User: The target is a DUF306 domain-containing protein, with this sequence: MAAAPDPAVLGAWRIEQARSEPLLDRSAARVDFGPDGQLAGNGSCNTLRGRYTLSGNTLKIGPIVTTRMACATPTMEQEDRVLTALERAATARVPPHGFLTLADADGAVLLRASRIGAKP

The starting nanobody, numbered sequentially along its chain, is: QLQLVESGGGLVQAGGSLRLSCTASGSARVMGWFRQGPGKEREFVAVISWNDGKTYYVDSVKGRFTISRDNAKNTLYLQMNSLKSEDTAVYYCAASLGRYIGRSTYWGKGTRVTVSS

The two are predicted to dock like this:
Amino acid sequence: MAAAPDPAVLGAWRIEQARSEPLLDRSAARVDFGPDGQLAGNGSCNTLRGRYTLSGNTLKIGPIVTTRMACATPTMEQEDRVLTALERAATARVPPHGFLTLADADGAVLLRASRIGAKP
Amino acid sequence: QLQLVESGGGLVQAGGSLRLSCTASGSARVMGWFRQGPGKEREFVAVISWNDGKTYYVDSVKGRFTISRDNAKNTLYLQMNSLKSEDTAVYYCAASLGRYIGRSTYWGKGTRVTVSS
């Protein structure tokens, strides 16, 4: 029997940490998990888009394409951490009272995010 | 230094098919196709992750175009079916040594596709 998808992952999330580094204040970094498998967001400087699948807690994000704007070096380094975390993500969980947590296949935490606005 | 060489462009009638190829001089992690139509900015068409073969397409080509790869030949393909005049463009191969297509991207010189109505 296959595990049911976790609908709590759907919707828009403000990224708070990526690859063990907290993000800069007022960061534009966000990710939106659409109900049709569309991934959208901003890596800090550049918008991003791609596809994802979610089966239970198992998350698979396909190749990501971004715009090519240039921002200050710390913002660009942060963006690389965000994009790398998304690409490596293998699981997604939303514990009670907690952040969205993306982890790699070994269980190492890659990204934490807080929900933006109302739940879908 | 990664070099990308496209081929396979040409003149084709609407409804027809064309297959583009792009040979890379070395390994990339993500490769894709972009195009630039007359008077337009370069736009995303399709991308593939080299290791696992996962793909992503712009909506306007879904069901008509298929991106694929041959790992042994370091060659990327774009099979274009049911071509429309709106598909007329210079098609560029793109590759990244990182995990996404973005700022740090290698580009080919492009191959021209003209779809006559």

Reply: Every structure and effect described here is computed rather than measured, with outcomes based on how a structure prediction model scores the interface.

User: What does the binder mutation I48F do in the first round?

Reply: I48F makes predicted binding far weaker. The binder's I48 only grazes the target's P63, and with F48 the nanobody can no longer be placed reliably. So slight a contact does not explain the loss, though the larger ring may disturb the nanobody's own packing. The starting design remains the reference, the best so far, on which each new variant is built.

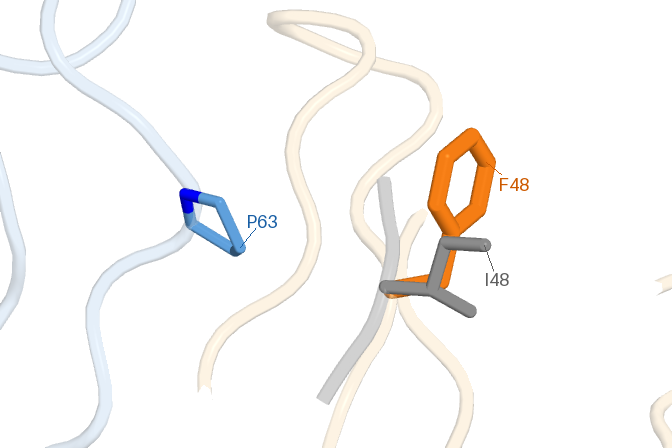
I48F is laid onto the reference pose near target P63, with the old side chain gray, the new one orange and target residues blue. The close-ups each come from a single predicted structure, whose polar contacts are dashed; only those that persist from model to model count as bonds in the text.

User: What about T55R?

Reply: T55R is far inferior by the score and is dropped. The binder's T55 has no consistent target contact, and the variant has no dependable pose. One possibility is that a long, positive side chain is unwelcome beside binder Y56, which rests against the target's R49 and R51.

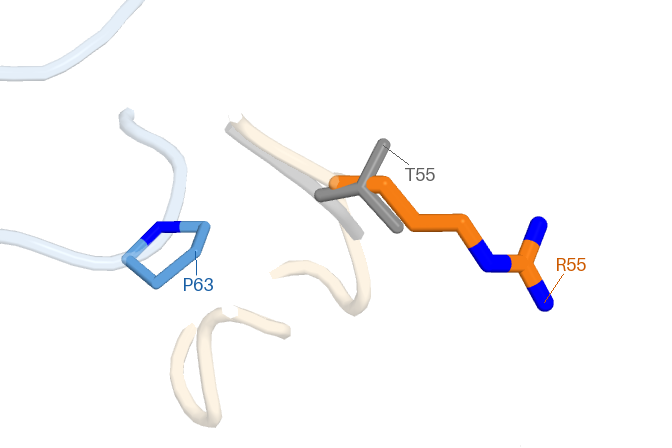
T55R is overlaid on the reference pose, with target P63 drawn.

User: How does G102Q fare?

Reply: Predicted affinity is much lower with G102Q, so glycine stays. The binder's G102 lightly brushes the target's T66 and R68, while the variant yields no trustworthy complex. This loop may need the small size or backbone freedom of glycine to lie along the target.

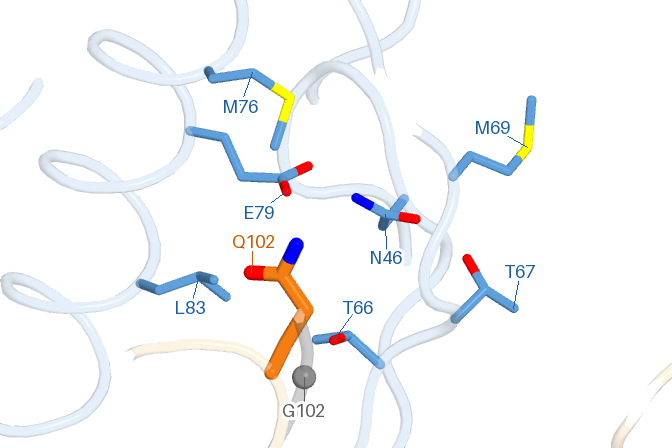
G102Q is shown with target residues including T66, T67, M69 and M76.

User: And R99A?

Reply: R99A gives stronger predicted binding and becomes the reference. The binder's R99 lies against the target's helix residue E87 and its neighbour R88, bringing two positive charges together. Alanine keeps the E87 contact without that charge. Elsewhere, binder R29 gains a salt bridge to target E87, and binder R103 leaves target M76. Relief of repulsion is a plausible reason for the gain.

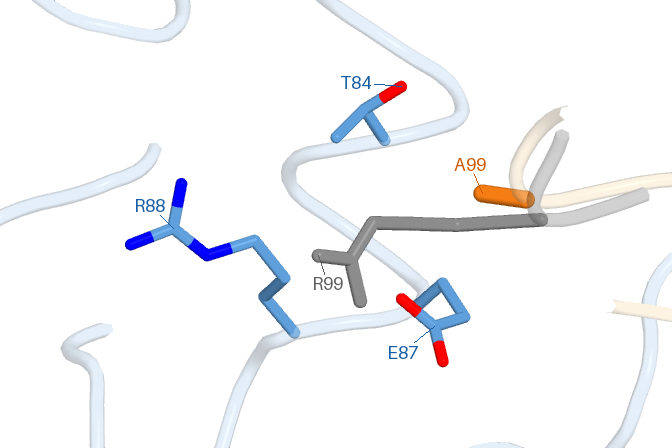
R99A appears beside target T84, E87 and R88.

User: What happens with Y56Q and Y100R together?

Reply: With Y56Q and Y100R, predicted binding is far weaker, and neither is kept. The binder's Y56 lies across the target's R49, G50 and R51, while Y100 contacts target I64 and L83 and hydrogen bonds to D80. The variant cannot be positioned with confidence. Losing a broad ring at 56 or putting a charge beside hydrophobic residues at 100 could each be costly, and this round cannot separate them.

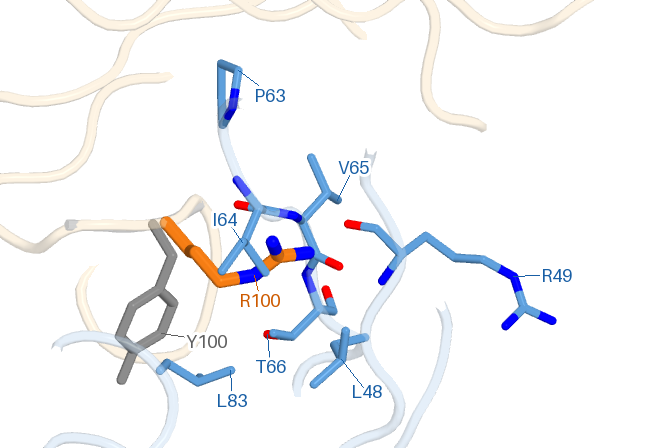
Y100R is laid onto the reference pose near target I64, V65, T66 and L83.

User: What does Y100I do alone?

Reply: Y100I is superior by the score and is carried forward. Isoleucine gives up tyrosine's hydrogen bond to target D80 but keeps the contacts with I64 and L83, and it adds packing and a backbone hydrogen bond to E87. A compact, branched hydrophobic side chain seems to suit this spot between strand and helix.

The surroundings shift too. Binder V30 meets target P63, and the backbone of binder T55 hydrogen bonds to target R51, although binder K54 now approaches that same positive residue. Binder R29 and A99 lose their contacts with target E87, and binder V47 leaves target V65.

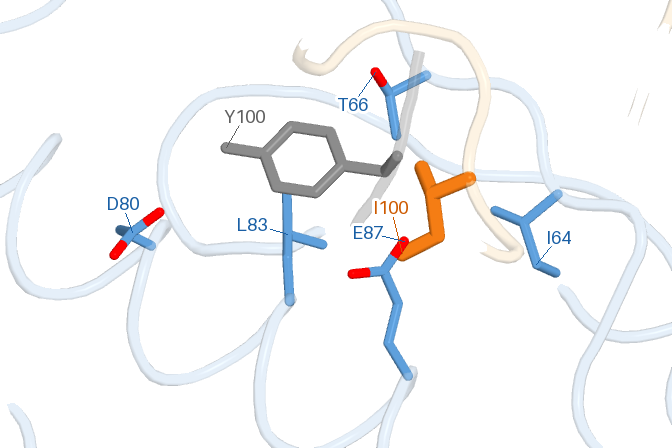
Y100I is shown among target I64, T66, D80, L83 and E87.

User: How does S49D combined with I100L compare?

Reply: Predicted affinity is lower for S49D with I100L, so the reference stands. Binder D49 keeps serine's contact with target P63 and adds a salt bridge to K60, but the binder's positive R29 also comes near that lysine. Binder L100 still touches target I64, L83 and E87, yet lacks the backbone hydrogen bond to E87. Leucine's different branching may fit less well, though neither mutation is isolated here.

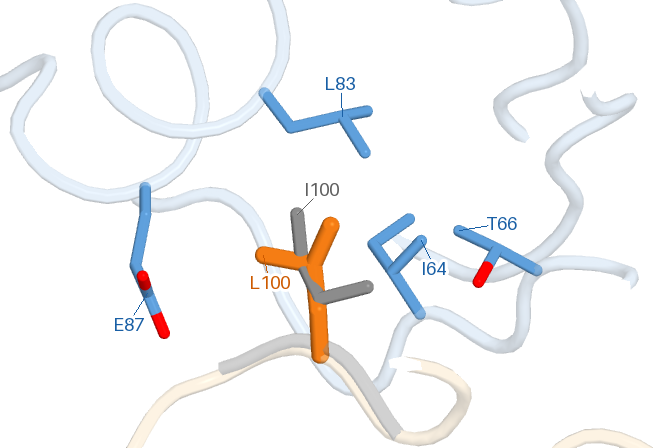
I100L is drawn with target I64, T66, L83 and E87.

User: What about V47D with S49A?

Reply: The V47D and S49A pair is far inferior by the score and is set aside. The binder's V47 and S49 both rest on the target's P63, and no reliable arrangement emerges once they change. Burying a carboxylate against proline's nonpolar ring is a likely penalty, but the alanine could also contribute.

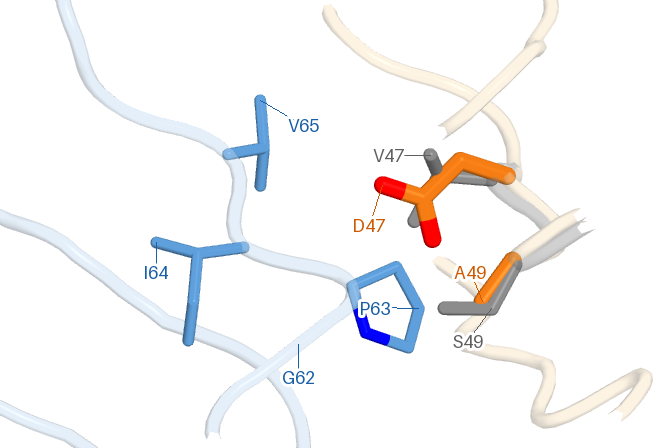
V47D and S49A are overlaid on the reference pose beside target G62, P63, I64 and V65.

User: And S49D paired with N51D?

Reply: S49D with N51D gives higher predicted affinity, and both enter the reference. Binder D49 lies against target G62 as well as P63, this time without a salt bridge. Binder N51 has no steady partner, whereas D51 just reaches target K60. Binder R29 gains a hydrogen bond to the backbone of target I61, while also sitting near K60.

The added negative charge may help those two positive side chains tolerate each other, though the credit belongs to the pair. The result also hints that I100L is the liability in the earlier S49D combination.

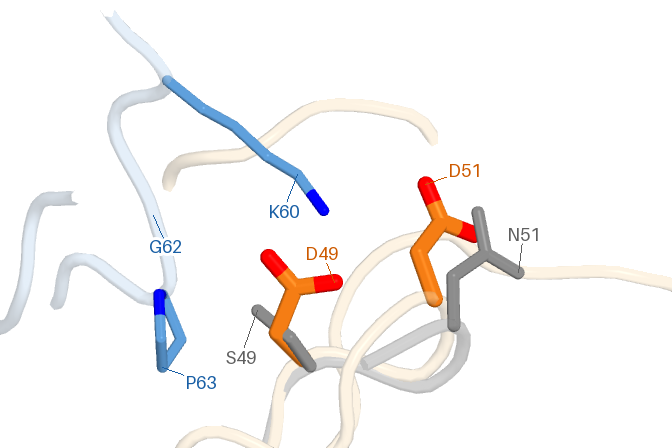
S49D and N51D are shown with target K60, G62 and P63.

User: What does D49Y do?

Reply: D49Y leaves predicted binding much weaker, so aspartate stays. The binder's D49 fits against the target's G62 and P63, and with tyrosine the prediction finds no convincing pose. There is probably too little room for an aromatic ring so near the target's backbone.

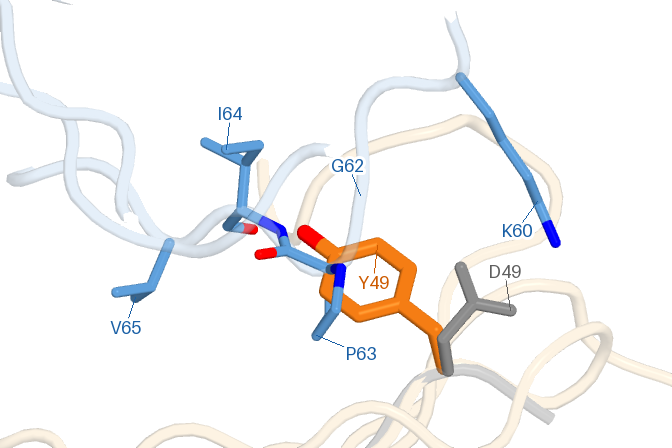
D49Y is laid onto the reference pose near target K60, G62 and P63.

User: What if D49Y comes with D51Y?

Reply: D49Y with D51Y is also far inferior by the score, and the reference is unchanged. The mutations replace both the binder aspartate on target G62 and P63 and the one near K60, and the placement is again uncertain. Since D49Y alone causes a large drop, this says little about position 51.

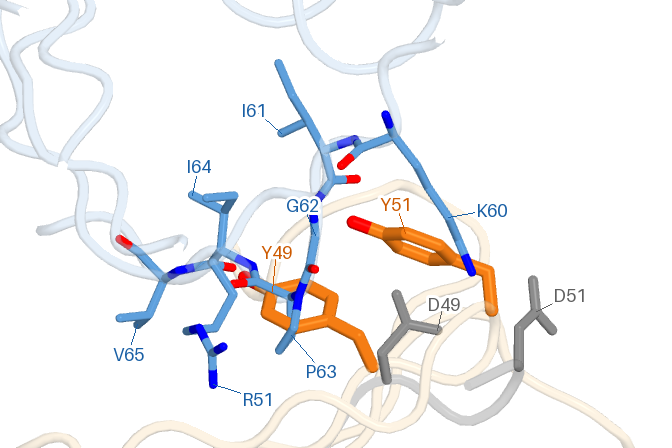
D49Y and D51Y are overlaid on the reference pose, with target R51, K60, G62 and P63 among the residues drawn.

User: How does K54S fare?

Reply: Predicted affinity is about the same with K54S, and the reference keeps lysine. Serine removes the positive charge near the target's R51 and skims G62 and P63, but binder T55 loses its backbone hydrogen bond to that arginine. The benefit and the cost may cancel.

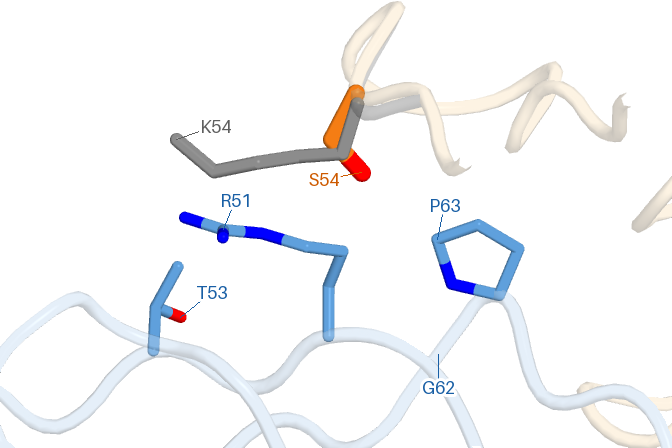
K54S appears with target R51, T53, G62 and P63.

User: What about T105D?

Reply: T105D makes predicted binding stronger and joins the reference. The binder's T105 hardly reaches R68 in a target loop, whereas aspartate forms a salt bridge with it. Turning a marginal contact into a pairing of opposite charges is the likely source of the gain.

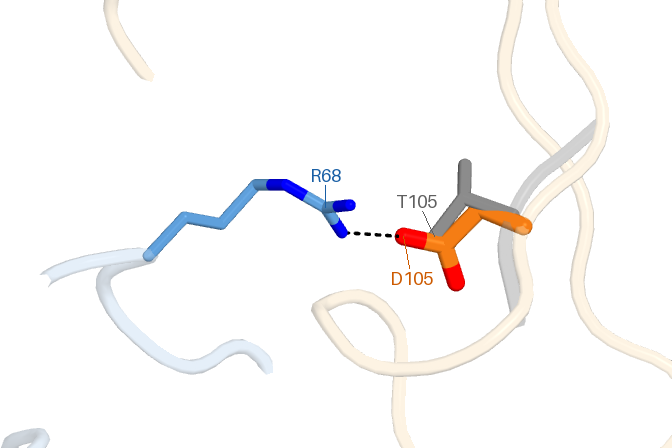
T105D is shown beside target R68.

User: What happens with A99I and I101V?

Reply: Together, A99I and I101V are inferior by the score, and neither is retained. The main-chain hydrogen bonds persist, from binder 99 to target I64 and from binder 101 to target I64 and T66. I99 adds packing against target I61, G62 and E87, and binder K54 settles against target R51 and P63.

However, the hydrogen bonds from binder R29 to target I61 and from binder I100 to target E87 disappear. Extra bulk at 99 may displace its neighbours, although an effect of the valine cannot be excluded.

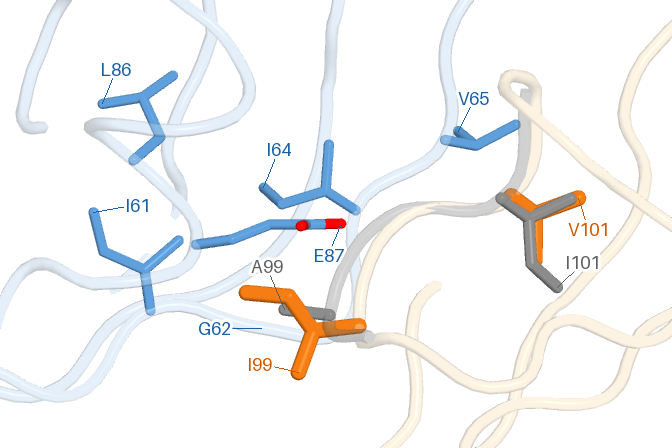
A99I and I101V are drawn with target I61, G62, I64, V65, L86 and E87.

User: And R103Q?

Reply: R103Q has lower predicted affinity, so arginine stays. In the current reference, binder R103 forms salt bridges with the target's D80 and E87, lies against L83, and hydrogen bonds to T84 and the backbone of D80. Its own backbone bonds to target R68.

Glutamine instead hydrogen bonds to target T66 and the backbone of T67. Binder I101 picks up target V65, but the bridge from binder D105 to target R68 is lost. Arginine's reach and charge both appear to suit this acidic helix face.

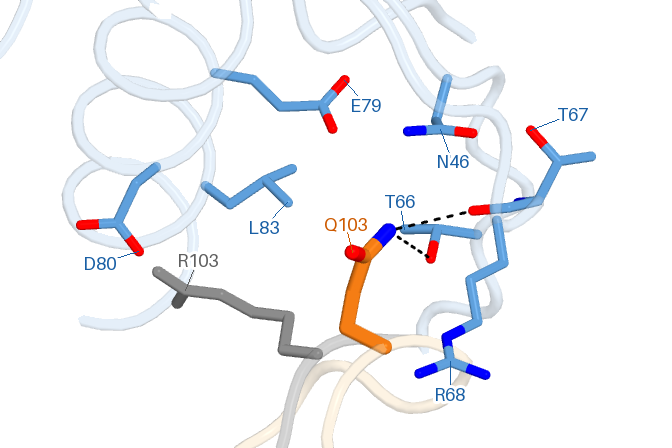
R103Q is shown with target residues including T66, T67, R68, D80 and L83.

User: What does I100T do?

Reply: Predicted binding is weaker with I100T, and the reference holds. Threonine keeps the contact with target I64 but loses L83 and E87, including the backbone hydrogen bond. Binder R103 also loses its hydrogen bonds to target D80 and T84 and its salt bridge to E87.

New packing by binder K54, A99 and I101, on target R51, E87 and V65 respectively, apparently does not compensate. Threonine is branched like isoleucine, but seems too small and polar to span strand and helix.

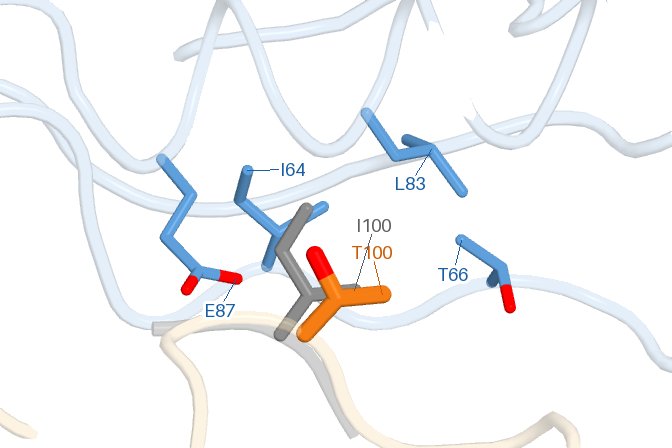
I100T appears among target I64, T66, L83 and E87.

User: How does G98K compare?

Reply: G98K is inferior by the score and is not adopted. Binder G98 only grazes target E87, while lysine lies against it without forming a salt bridge. Binder Y56 and I101 gain contact with target V65, but hydrogen bonds are lost from binder R29 to target I61 and from binder R103 to target D80 and T84. The long, positive side chain may unsettle those arginines.

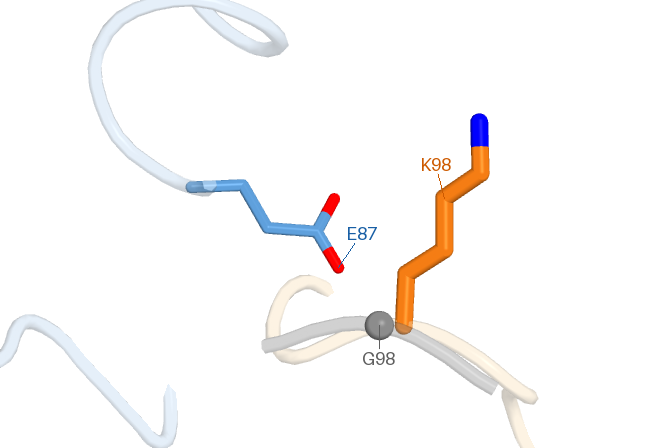
G98K is drawn next to target E87.

User: What about D49P?

Reply: Predicted affinity is far lower with D49P, so it is dropped. Proline still touches target P63 but loses G62. Binder R29 loses its hydrogen bond to target I61 and its closeness to K60, binder K54 moves away from target R51, and binder W107 gains contact with target R68. These shifts hardly explain so large a fall. Proline lacks a backbone hydrogen donor and may distort the binder's own strand.

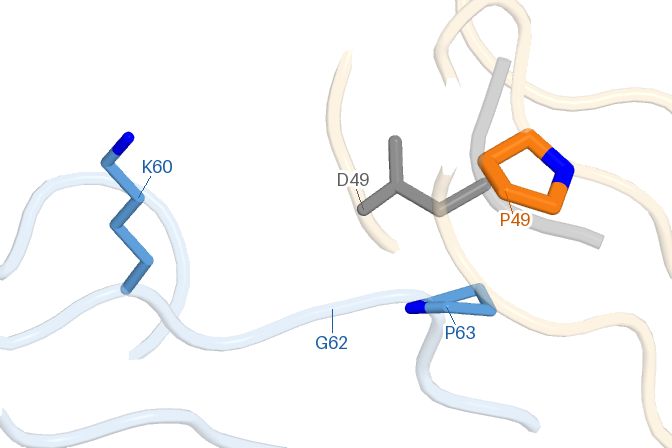
D49P is shown with target K60, G62 and P63.

User: Which design ranks highest overall?

Reply: The design carrying S49D, N51D, R99A, Y100I and T105D is far superior to the start by the score, and its interface is confidently predicted. Its sequence is: QLQLVESGGGLVQAGGSLRLSCTASGSARVMGWFRQGPGKEREFVAVIDWDDGKTYYVDSVKGRFTISRDNAKNTLYLQMNSLKSEDTAVYYCAASLGAIIGRSDYWGKGTRVTVSS

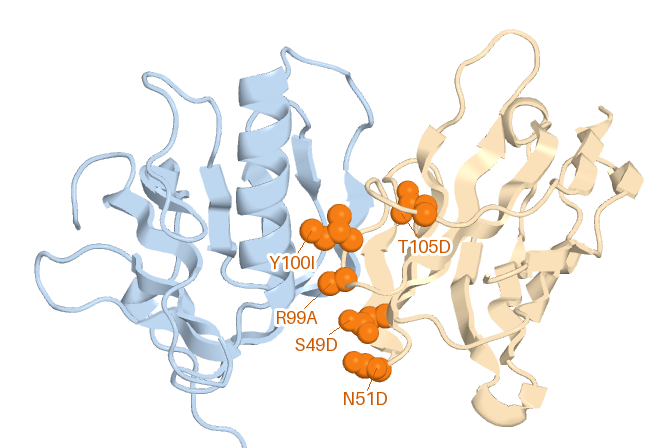
The whole complex shows the target in pale blue and the binder in pale orange, with side chains that differ from the start as orange spheres.

User: What does this target want from a binder?

Reply: The predictions favor a binder loop whose backbone, at A99 and I101, pairs with the target strand at I64 and T66. Around that pairing, they prefer glycine at 98 and 102, a small residue at 99, and isoleucine at 100 against target I64 and L83. They also favor matched charges, with binder R103 facing target D80 and E87, and binder D105 facing target R68.

Beside this loop, the modelled interface rests on binder V30 and V47 against target P63, binder F34 and F44 against target V65, and binder Y56 across target R49 to R51. Aspartates at binder 49 and 51 are favored as a pair near target K60, which forms a salt bridge with binder D52.

The predictions argue against positive side chains at binder 55, 98 or 99, phenylalanine at 48, tyrosine or proline at 49, and a small polar residue at 100. Extra packing tends not to pay when it costs the hydrogen bonds made by binder R29, I100 and R103.